# Editing an antibody Fv against a Thalassotalea toxin

The target was a toxin from Thalassotalea: MANYILSNKADSDLAEIYEYGVLNFGKEQASNYLIGLHDKFELIIQNKFIGLSADEISLGLKRALHNSHVIFYQEQDANILIVRVLRSEMDFERHLY

The starting Fv, numbered sequentially along each chain: VH: EVKLEESGGGLVQPGGSMKLSCAASGFTFSSPVVDWVRQSPEKGLEWVAEISLNPYNYAIHYAESVKGRFTVSRDDSKSSVYLQMNSLRAEDTGIYYCSGFFFLYWGQGTLVTVSA VL: QVVLTQSPGIMSASPGEKVTITCSASSSVSDMYWFQQKPGTSPKLWIYSTSTLASGVPARFRGSGSGTSYSLTISRMEAEDAATYYCQQDDDNTYTFGGGTKLEIK

Predicted starting complex, target first:
Amino acid sequence: MANYILSNKADSDLAEIYEYGVLNFGKEQASNYLIGLHDKFELIIQNKFIGLSADEISLGLKRALHNSHVIFYQEQDANILIVRVLRSEMDFERHLY
Amino acid sequence: EVKLEESGGGLVQPGGSMKLSCAASGFTFSSPVVDWVRQSPEKGLEWVAEISLNPYNYAIHYAESVKGRFTVSRDDSKSSVYLQMNSLRAEDTGIYYCSGFFFLYWGQGTLVTVSA
Amino acid sequence: QVVLTQSPGIMSASPGEKVTITCSASSSVSDMYWFQQKPGTSPKLWIYSTSTLASGVPARFRGSGSGTSYSLTISRMEAEDAATYYCQQDDDNTYTFGGGTKLEIK
């Protein structure tokens, strides 16, 4: 199966999620959360029906929910591109561009 | 695919120094931390050190057994982490792994032998 | 510093047998992690957050426990499960591993 690729902004999103988690919940819970995000990215690769269309934001964009975050991604030939990982209450249009 | 590769191991005398490298490659690799873990027949798996890859908060932690003798560092431009080992002792002998993303990814290890 | 003691050190199981490996902590810990290692290979994360199977781990594996007592269980031993299993915990920005349990197939 294909791999996932993190965009530069998605990479920063993961770093921010980890730092927030460490400060508020402790390192152990923060690391468990990121491992869980990794597992979710793997599930998205394995099952194209997990995500919902986000074409209203950008054509070809998809989203999937993971706890309090939304994963925005694009399907590519050999992999998926994780575009952003944002908190579910954010204004996605302002943060995606 | 994500790949970690350790290098720099070999034979060294007690009191000597050695520098290990951990290079990351592949399509996607993002890890908030990198850890060094060593393995020997006598002690099994033993955590050695961790370095944060967060550009805003450089946290470094060491196992008590290596504090003051080992230094971990990073070079973001080369996607690499280093372990500088000084004042080596026989009990430092083992296979040294670098591990990323909270022990999800592991290199294949590099052997360090500290022997007179 | 927390000391993890695994039991047994070595055990054998026939195919289809239930296997239980224990990990005892010298003081209470909030979570336990498990790694599988086969000869000549690097460790693999097997179970995290006490009971969550890592991606690709067969459903016959189960992690459980709390406080000072944790276990890894295989409901039905298969030949491919023969390996050394390590428990691990995070305590105050340090990590400790158990001594390992070598699981062999009969």

All structures and binding changes described here were computed rather than measured.

## 1. VH Y105D, VL Y48R, VL S55M

VH Y105 (CDR-H3) hydrogen-bonded to target H38, framework VL Y48 contacted target I35 and D39, and VL S55 (CDR-L2) grazed target D39 and E42. With these edits, predicted binding was far worse than for the starting design, which remained the incumbent. The arginine formed a salt bridge with target D39 and the methionine added packing, but the aspartate lost target H38. Removing two aromatic rings probably outweighed the gains.

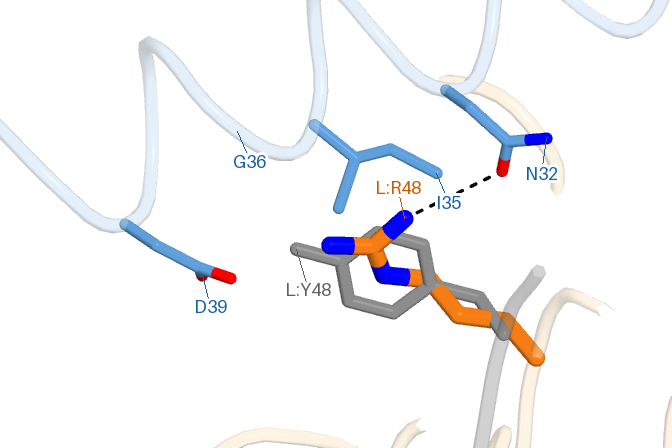
VL Y48R, old side chain gray and new orange, with target N32, I35 and D39 in blue. The close-ups each come from a single predicted structure, whose polar contacts are dashed; only those that persist from model to model count as bonds in the text.

## 2. VH N57E, VH F101Q, VL Y48S

VH N57 (CDR-H2) grazed target E19, VH F101 (CDR-H3) rested against target L34 and H38, and VL Y48 covered target I35. Estimated affinity fell far below the incumbent's. No reliable binding geometry emerged, plausibly because polar side chains replaced two rings on a hydrophobic patch.

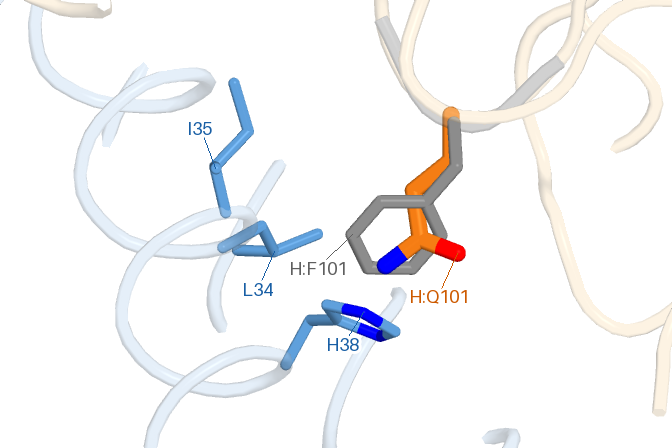
VH F101Q, overlaid on the earlier pose, with target L34, I35 and H38.

## 3. VH V33P, VH F101L, VL S30N

VH V33 (CDR-H1) brushed target Y18, VH F101 covered target L34 and H38, and VL S30 (CDR-L1) hydrogen-bonded to target E28. Against the incumbent, this variant ranked lower for predicted binding. Leucine reached only target H38, proline made no lasting contact, and asparagine lost the hydrogen bond. Thinner packing was a likely cost.

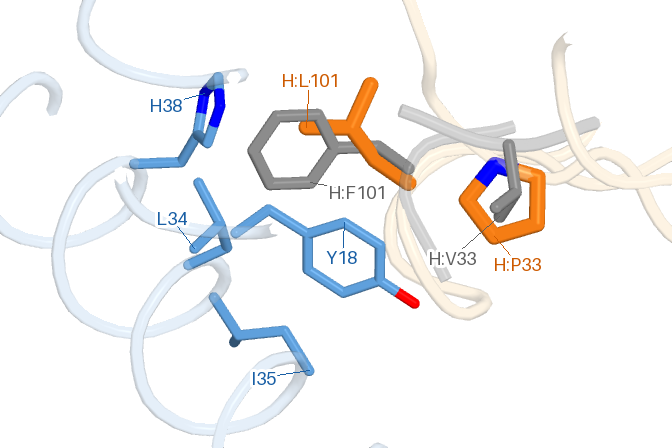
VH F101L and V33P with target Y18, L34 and H38.

## 4. VH F102W, VH Y105N, VL Y48I

VH F102 (CDR-H3) nestled among target Y18, S31, L34 and I35, while the two tyrosines hydrogen-bonded to target H38 and D39. The variant showed greatly reduced predicted binding and could not be placed reliably. Tryptophan may have been too bulky, though either tyrosine's removal could also have mattered.

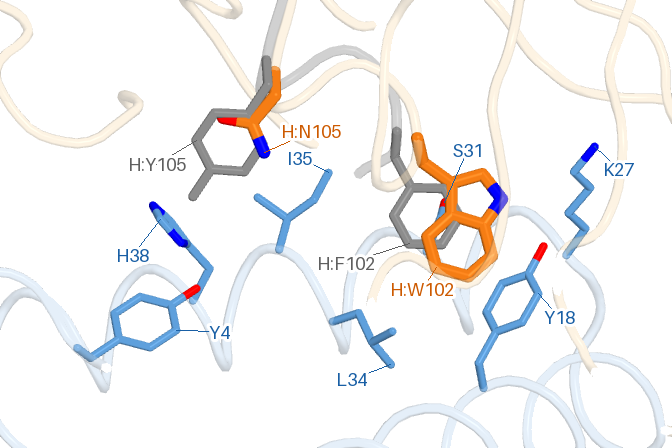
VH F102W and Y105N, overlaid on the earlier pose, with target Y18, L34, I35 and H38.

## 5. VH F101I, VH F102L, VL Y48W

Together, the original rings covered target L34, I35 and H38. With these edits, the target was predicted to be engaged far less well than by the incumbent. No dependable complex emerged. All three replacements were hydrophobic, suggesting that shape mattered too.

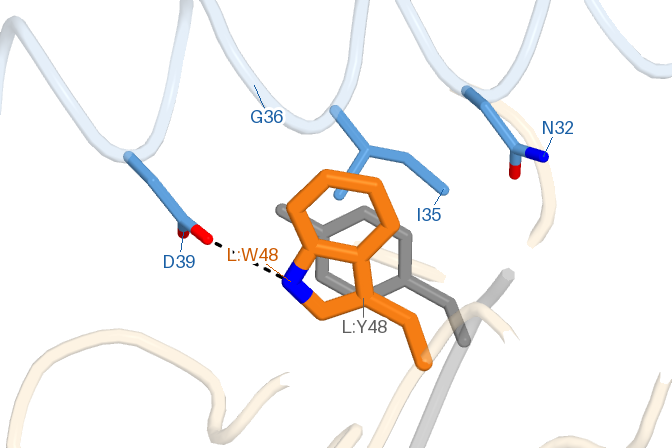
VL Y48W with target N32, I35 and D39.

## 6. VH V33F, VH F102L, VL Y33F

VH V33 grazed target Y18, VH F102 pressed against it, and VL Y33 (CDR-L1) hydrogen-bonded to target N32. Affinity was estimated to be far lower than the incumbent's. The binding geometry was uncertain, as in both earlier variants lacking VH F102, hinting that this ring was an anchor.

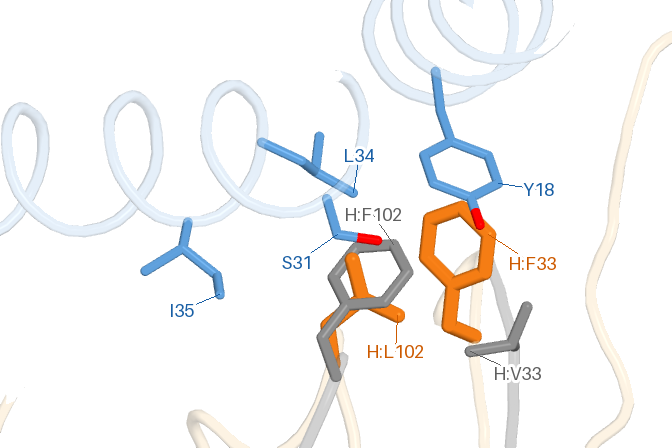
VH F102L and V33F with target Y18, S31, L34 and I35.

## 7. VH L53I, VH L104I, VL S30N

VH L53 (CDR-H2) had no stable contact, VH L104 (CDR-H3) touched target H38, and VL S30 hydrogen-bonded to target E28. The variant ranked higher for predicted binding and became the incumbent. VH I104 reached target I35 as well as H38, and VH F101 gained target L14, while the other new residues only skimmed the surface. Fuller hydrophobic packing probably helped.

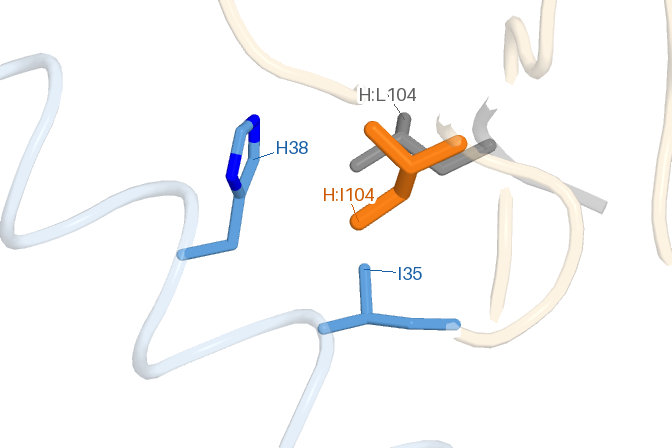
VH L104I with target I35 and H38.

## 8. VH P55R, VL D31Y, VL A54R

VH P55 (CDR-H2) grazed target E19 and L23, and VL A54 (CDR-L2) grazed target D39. VL D31 (CDR-L1) hydrogen-bonded to target N32 but sat near the like charge of target E28. The variant showed improved predicted binding, and its edits were kept. VL Y31 lay against target E28 and Q29, VL R54 formed salt bridges with target D39 and E42, and VH R55 made only glancing contact. A better charge match to this acidic surface was the likely reason.

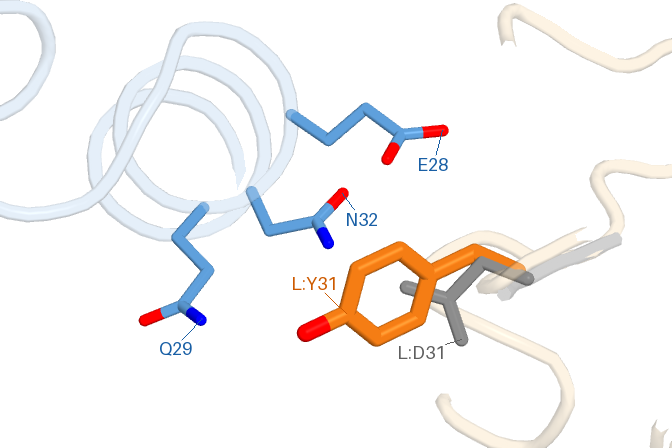
VL D31Y with target E28, Q29 and N32.

## 9. VH S52D, VH Y56M, VL D91T

In CDR-H2, VH Y56 touched target E19, while VH S52 lacked stable contacts, as did VL D91 (CDR-L3). With these edits, modelled engagement improved, and the variant became the incumbent. VH D52 hydrogen-bonded to target Y18 and paired with target K27, VH M56 spread over target Y18, E19 and V22, and VL T91 grazed target E28. VH T28 (CDR-H1) also settled onto the target's Y4–L6 strand. The added polar bonds and broader packing probably both contributed.

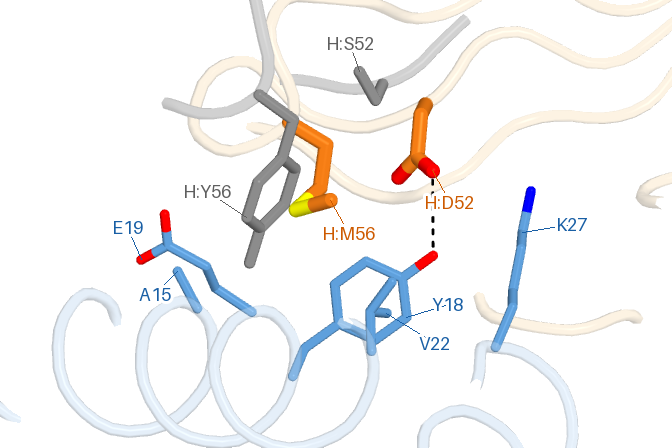
VH Y56M and S52D with target Y18, E19, V22 and K27.

## 10. VH V34P, VL T91E, VL T94I

VH V34 (CDR-H1) and VL T94 (CDR-L3) had no lasting contacts, and VL T91 grazed target E28. Estimated affinity was close to that of the incumbent, which stayed. VL E91 gained a backbone hydrogen bond with target E28, perhaps offset by their like charges and by lost VH T28 contacts.

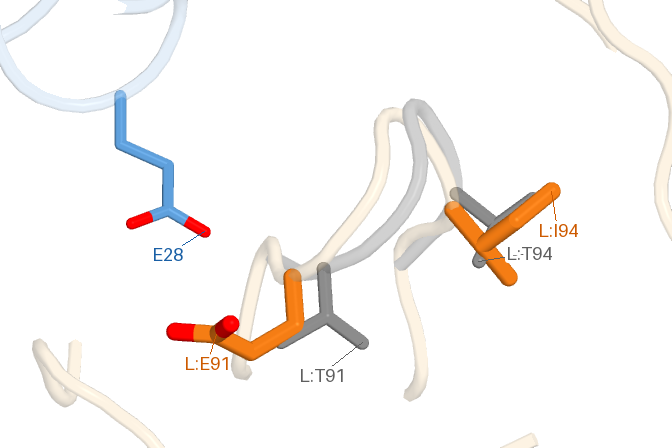
VL T91E and T94I with target E28.

## 11. VH F29H, VH R55G, VL S55N

In the incumbent, VH F29 (CDR-H1) covered target Y4, L6 and L14, VH R55 now formed salt bridges with target E16 and E19, and VL S55 contacted target D39. The variant ranked about equally for predicted binding and was not kept. Both VH positions lost most contact, while VL N55 added target L43 and a hydrogen bond to target E42, possibly compensating.

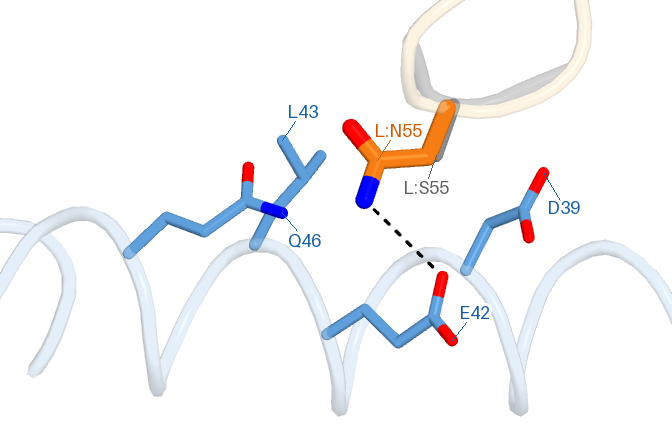
VL S55N with target D39, E42 and L43.

## 12. VH I53M, VH I104L, VL Y33L

VH I53 lay against target A15 and Y18, VH I104 covered target I35 and H38, and VL Y33 hydrogen-bonded to target N32. The variant showed reduced predicted binding. Both VH replacements kept their partners, but VL L33 lost the hydrogen bond and VH V33 and D52 lost target Y18. Disturbed packing around that tyrosine may have been responsible.

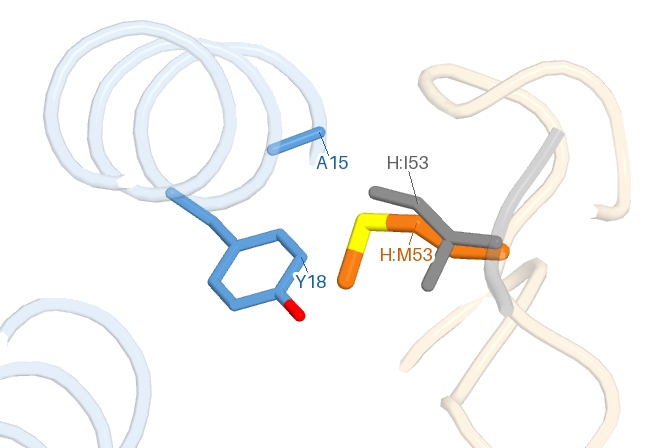
VH I53M with target A15 and Y18.

## 13. VH T28F, VH D52Y, VH R55Y

VH T28 held the target's Y4–L6 strand, VH D52 bound target Y18 and K27, and VH R55 paired with target E16 and E19. With three aromatics there, predicted engagement was worse than the incumbent's. VH Y52 retained target Y18, but the other two made no stable contact. Losing salt bridges and strand contacts together probably hurt.

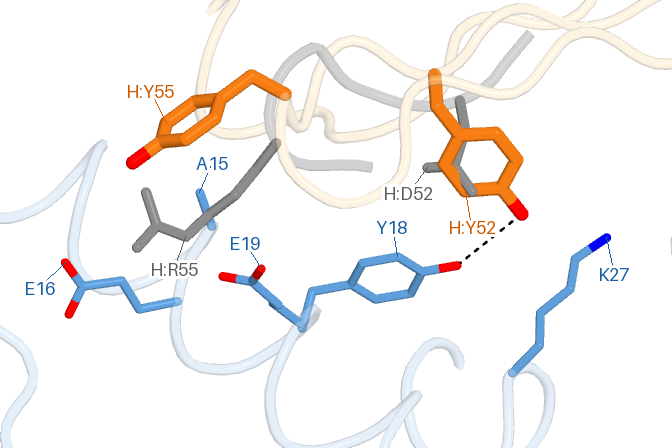
VH R55Y and D52Y with target E16, Y18, E19 and K27.

## 14. VH F29Y, VL Y33D, VL T91I

VH F29 covered target Y4, L6 and L14, VL Y33 bound target N32, and VL T91 brushed target E28. Estimated affinity was similar, so the incumbent stayed. VH Y29 kept its packing and added a hydrogen bond to target Y4, perhaps balancing the one VL D33 lost with target N32.

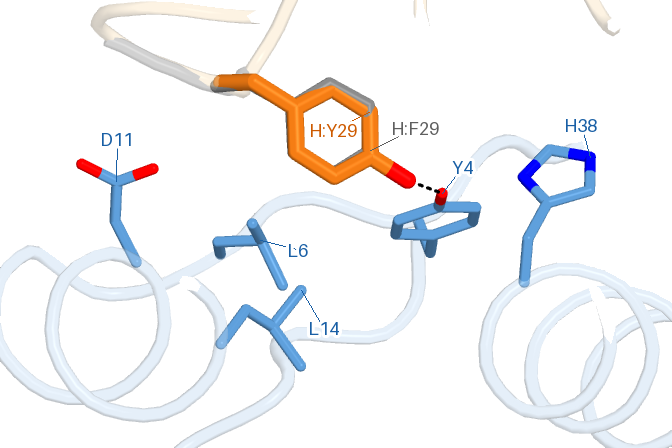
VH F29Y with target Y4, L6 and L14.

## 15. VH R55K, VH I104T, VL Y48M

VH R55 paired with target E16 and E19, while VH I104 and VL Y48 both covered target I35. Against the incumbent, the variant ranked far lower for predicted binding, with no trustworthy placement. Since lysine preserved the charge, poorer packing around target I35 seemed the likelier cause.

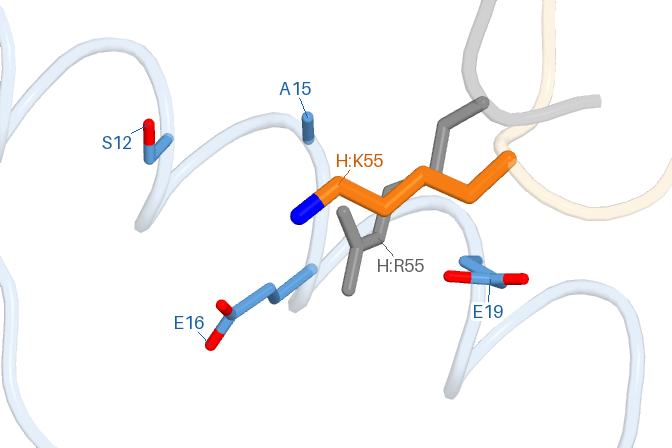
VH R55K with target A15, E16 and E19.

## 16. VH F29Y, VH M56W, VL Y48I

VH F29 touched target Y4, L6 and L14; VH M56, target Y18, E19 and V22; and VL Y48, target N32 and I35. The variant showed weaker predicted binding. Isoleucine kept both partners, but tryptophan held only target E19, tyrosine shifted to target D11, and VH T28 lost strand contacts. Because VH F29Y had been tolerated earlier, the other edits were likelier causes.

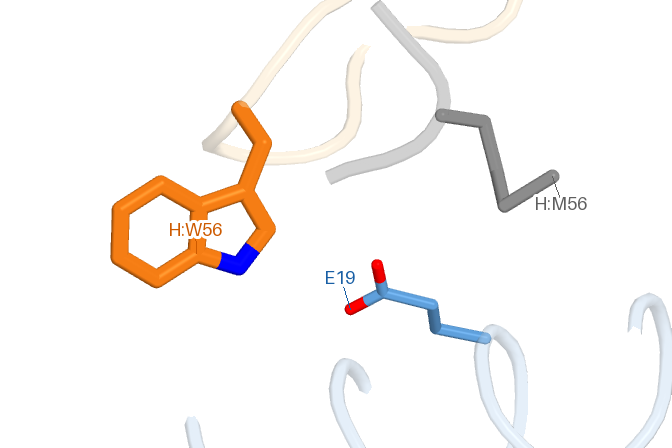
VH M56W with target E19, the earlier binder overlaid on the new pose.

## 17. VH F29V, VH D52L, VH F101Y

VH F29 lay on the target's strand, VH D52 bound target Y18 and K27, and VH F101 covered target L34 and H38. With these edits, modelled engagement was worse than the incumbent's. VH Y101 added a hydrogen bond to the backbone of target L34, apparently too little to offset the valine's lost packing and the leucine's missing polar bonds.

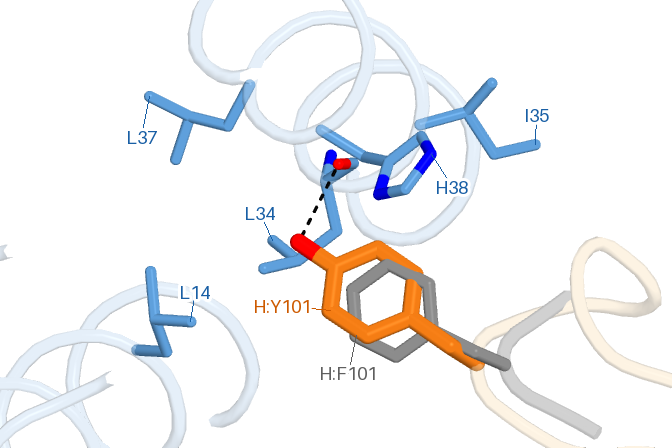
VH F101Y with target L34 and H38.

## 18. VL Y48R, VL L53Y, VL T91I

VL Y48 rested on target N32 and I35, VL L53 (CDR-L2) grazed target D39, and VL T91 grazed target E28. Estimated affinity was lower than the incumbent's. Arginine again formed a salt bridge with target D39, but the other replacements made no stable contact and VH Y105 lost target H38. Charge seemed a poor substitute for the ring.

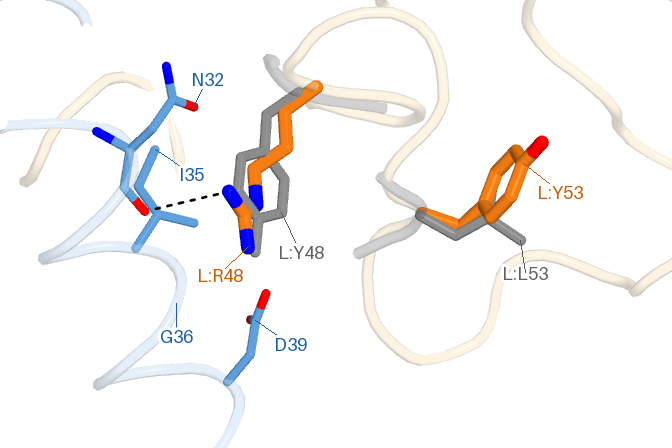
VL Y48R and L53Y with target N32, I35 and D39.

## What the predictions favored

Variant 9 was the best design, with predicted binding far better than the start's. It carried VH S52D, L53I, P55R, Y56M and L104I, plus VL S30N, D31Y, A54R and D91T.

Its sequence: VH: EVKLEESGGGLVQPGGSMKLSCAASGFTFSSPVVDWVRQSPEKGLEWVAEIDINRMNYAIHYAESVKGRFTVSRDDSKSSVYLQMNSLRAEDTGIYYCSGFFFIYWGQGTLVTVSA VL: QVVLTQSPGIMSASPGEKVTITCSASSSVNYMYWFQQKPGTSPKLWIYSTSTLRSGVPARFRGSGSGTSYSLTISRMEAEDAATYYCQQDTDNTYTFGGGTKLEIK

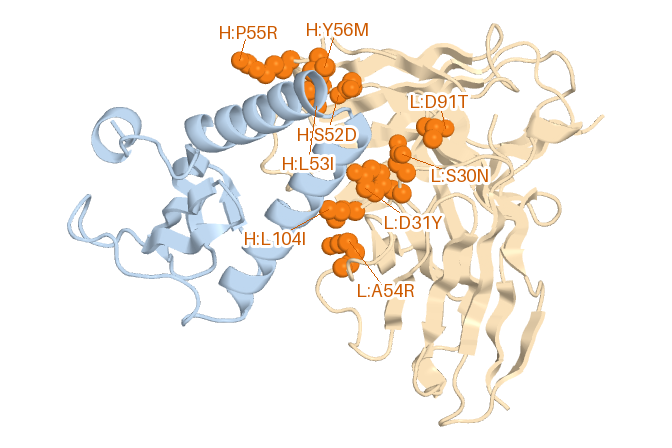
The final complex, target pale blue and binder pale orange, with side chains changed from the start as orange spheres.

Edits always came in groups, so individual preferences remained inferences. The predictions favored a hydrophobic core over target Y18, L34, I35 and H38, with phenylalanines at VH 101 and 102, isoleucine at VH 104 and tyrosine at VL 48.

Around that core, they favored matched charges: acidic VH E50 and D52 beside target K27, basic VL R54 beside target D39, and neutral VL Y31 beside target E28. VH R55 suited target E16 and E19, although it appeared replaceable. Nonpolar VH I53 and M56 covered the helix around target Y18, while small, polar VH T28 and aromatic VH F29 held the target's strand.

The main edits to avoid were replacements of VH F101, VH F102, VH D52 or VL Y48. Every variant containing one had weaker predicted binding, even when it gained a hydrogen bond or salt bridge.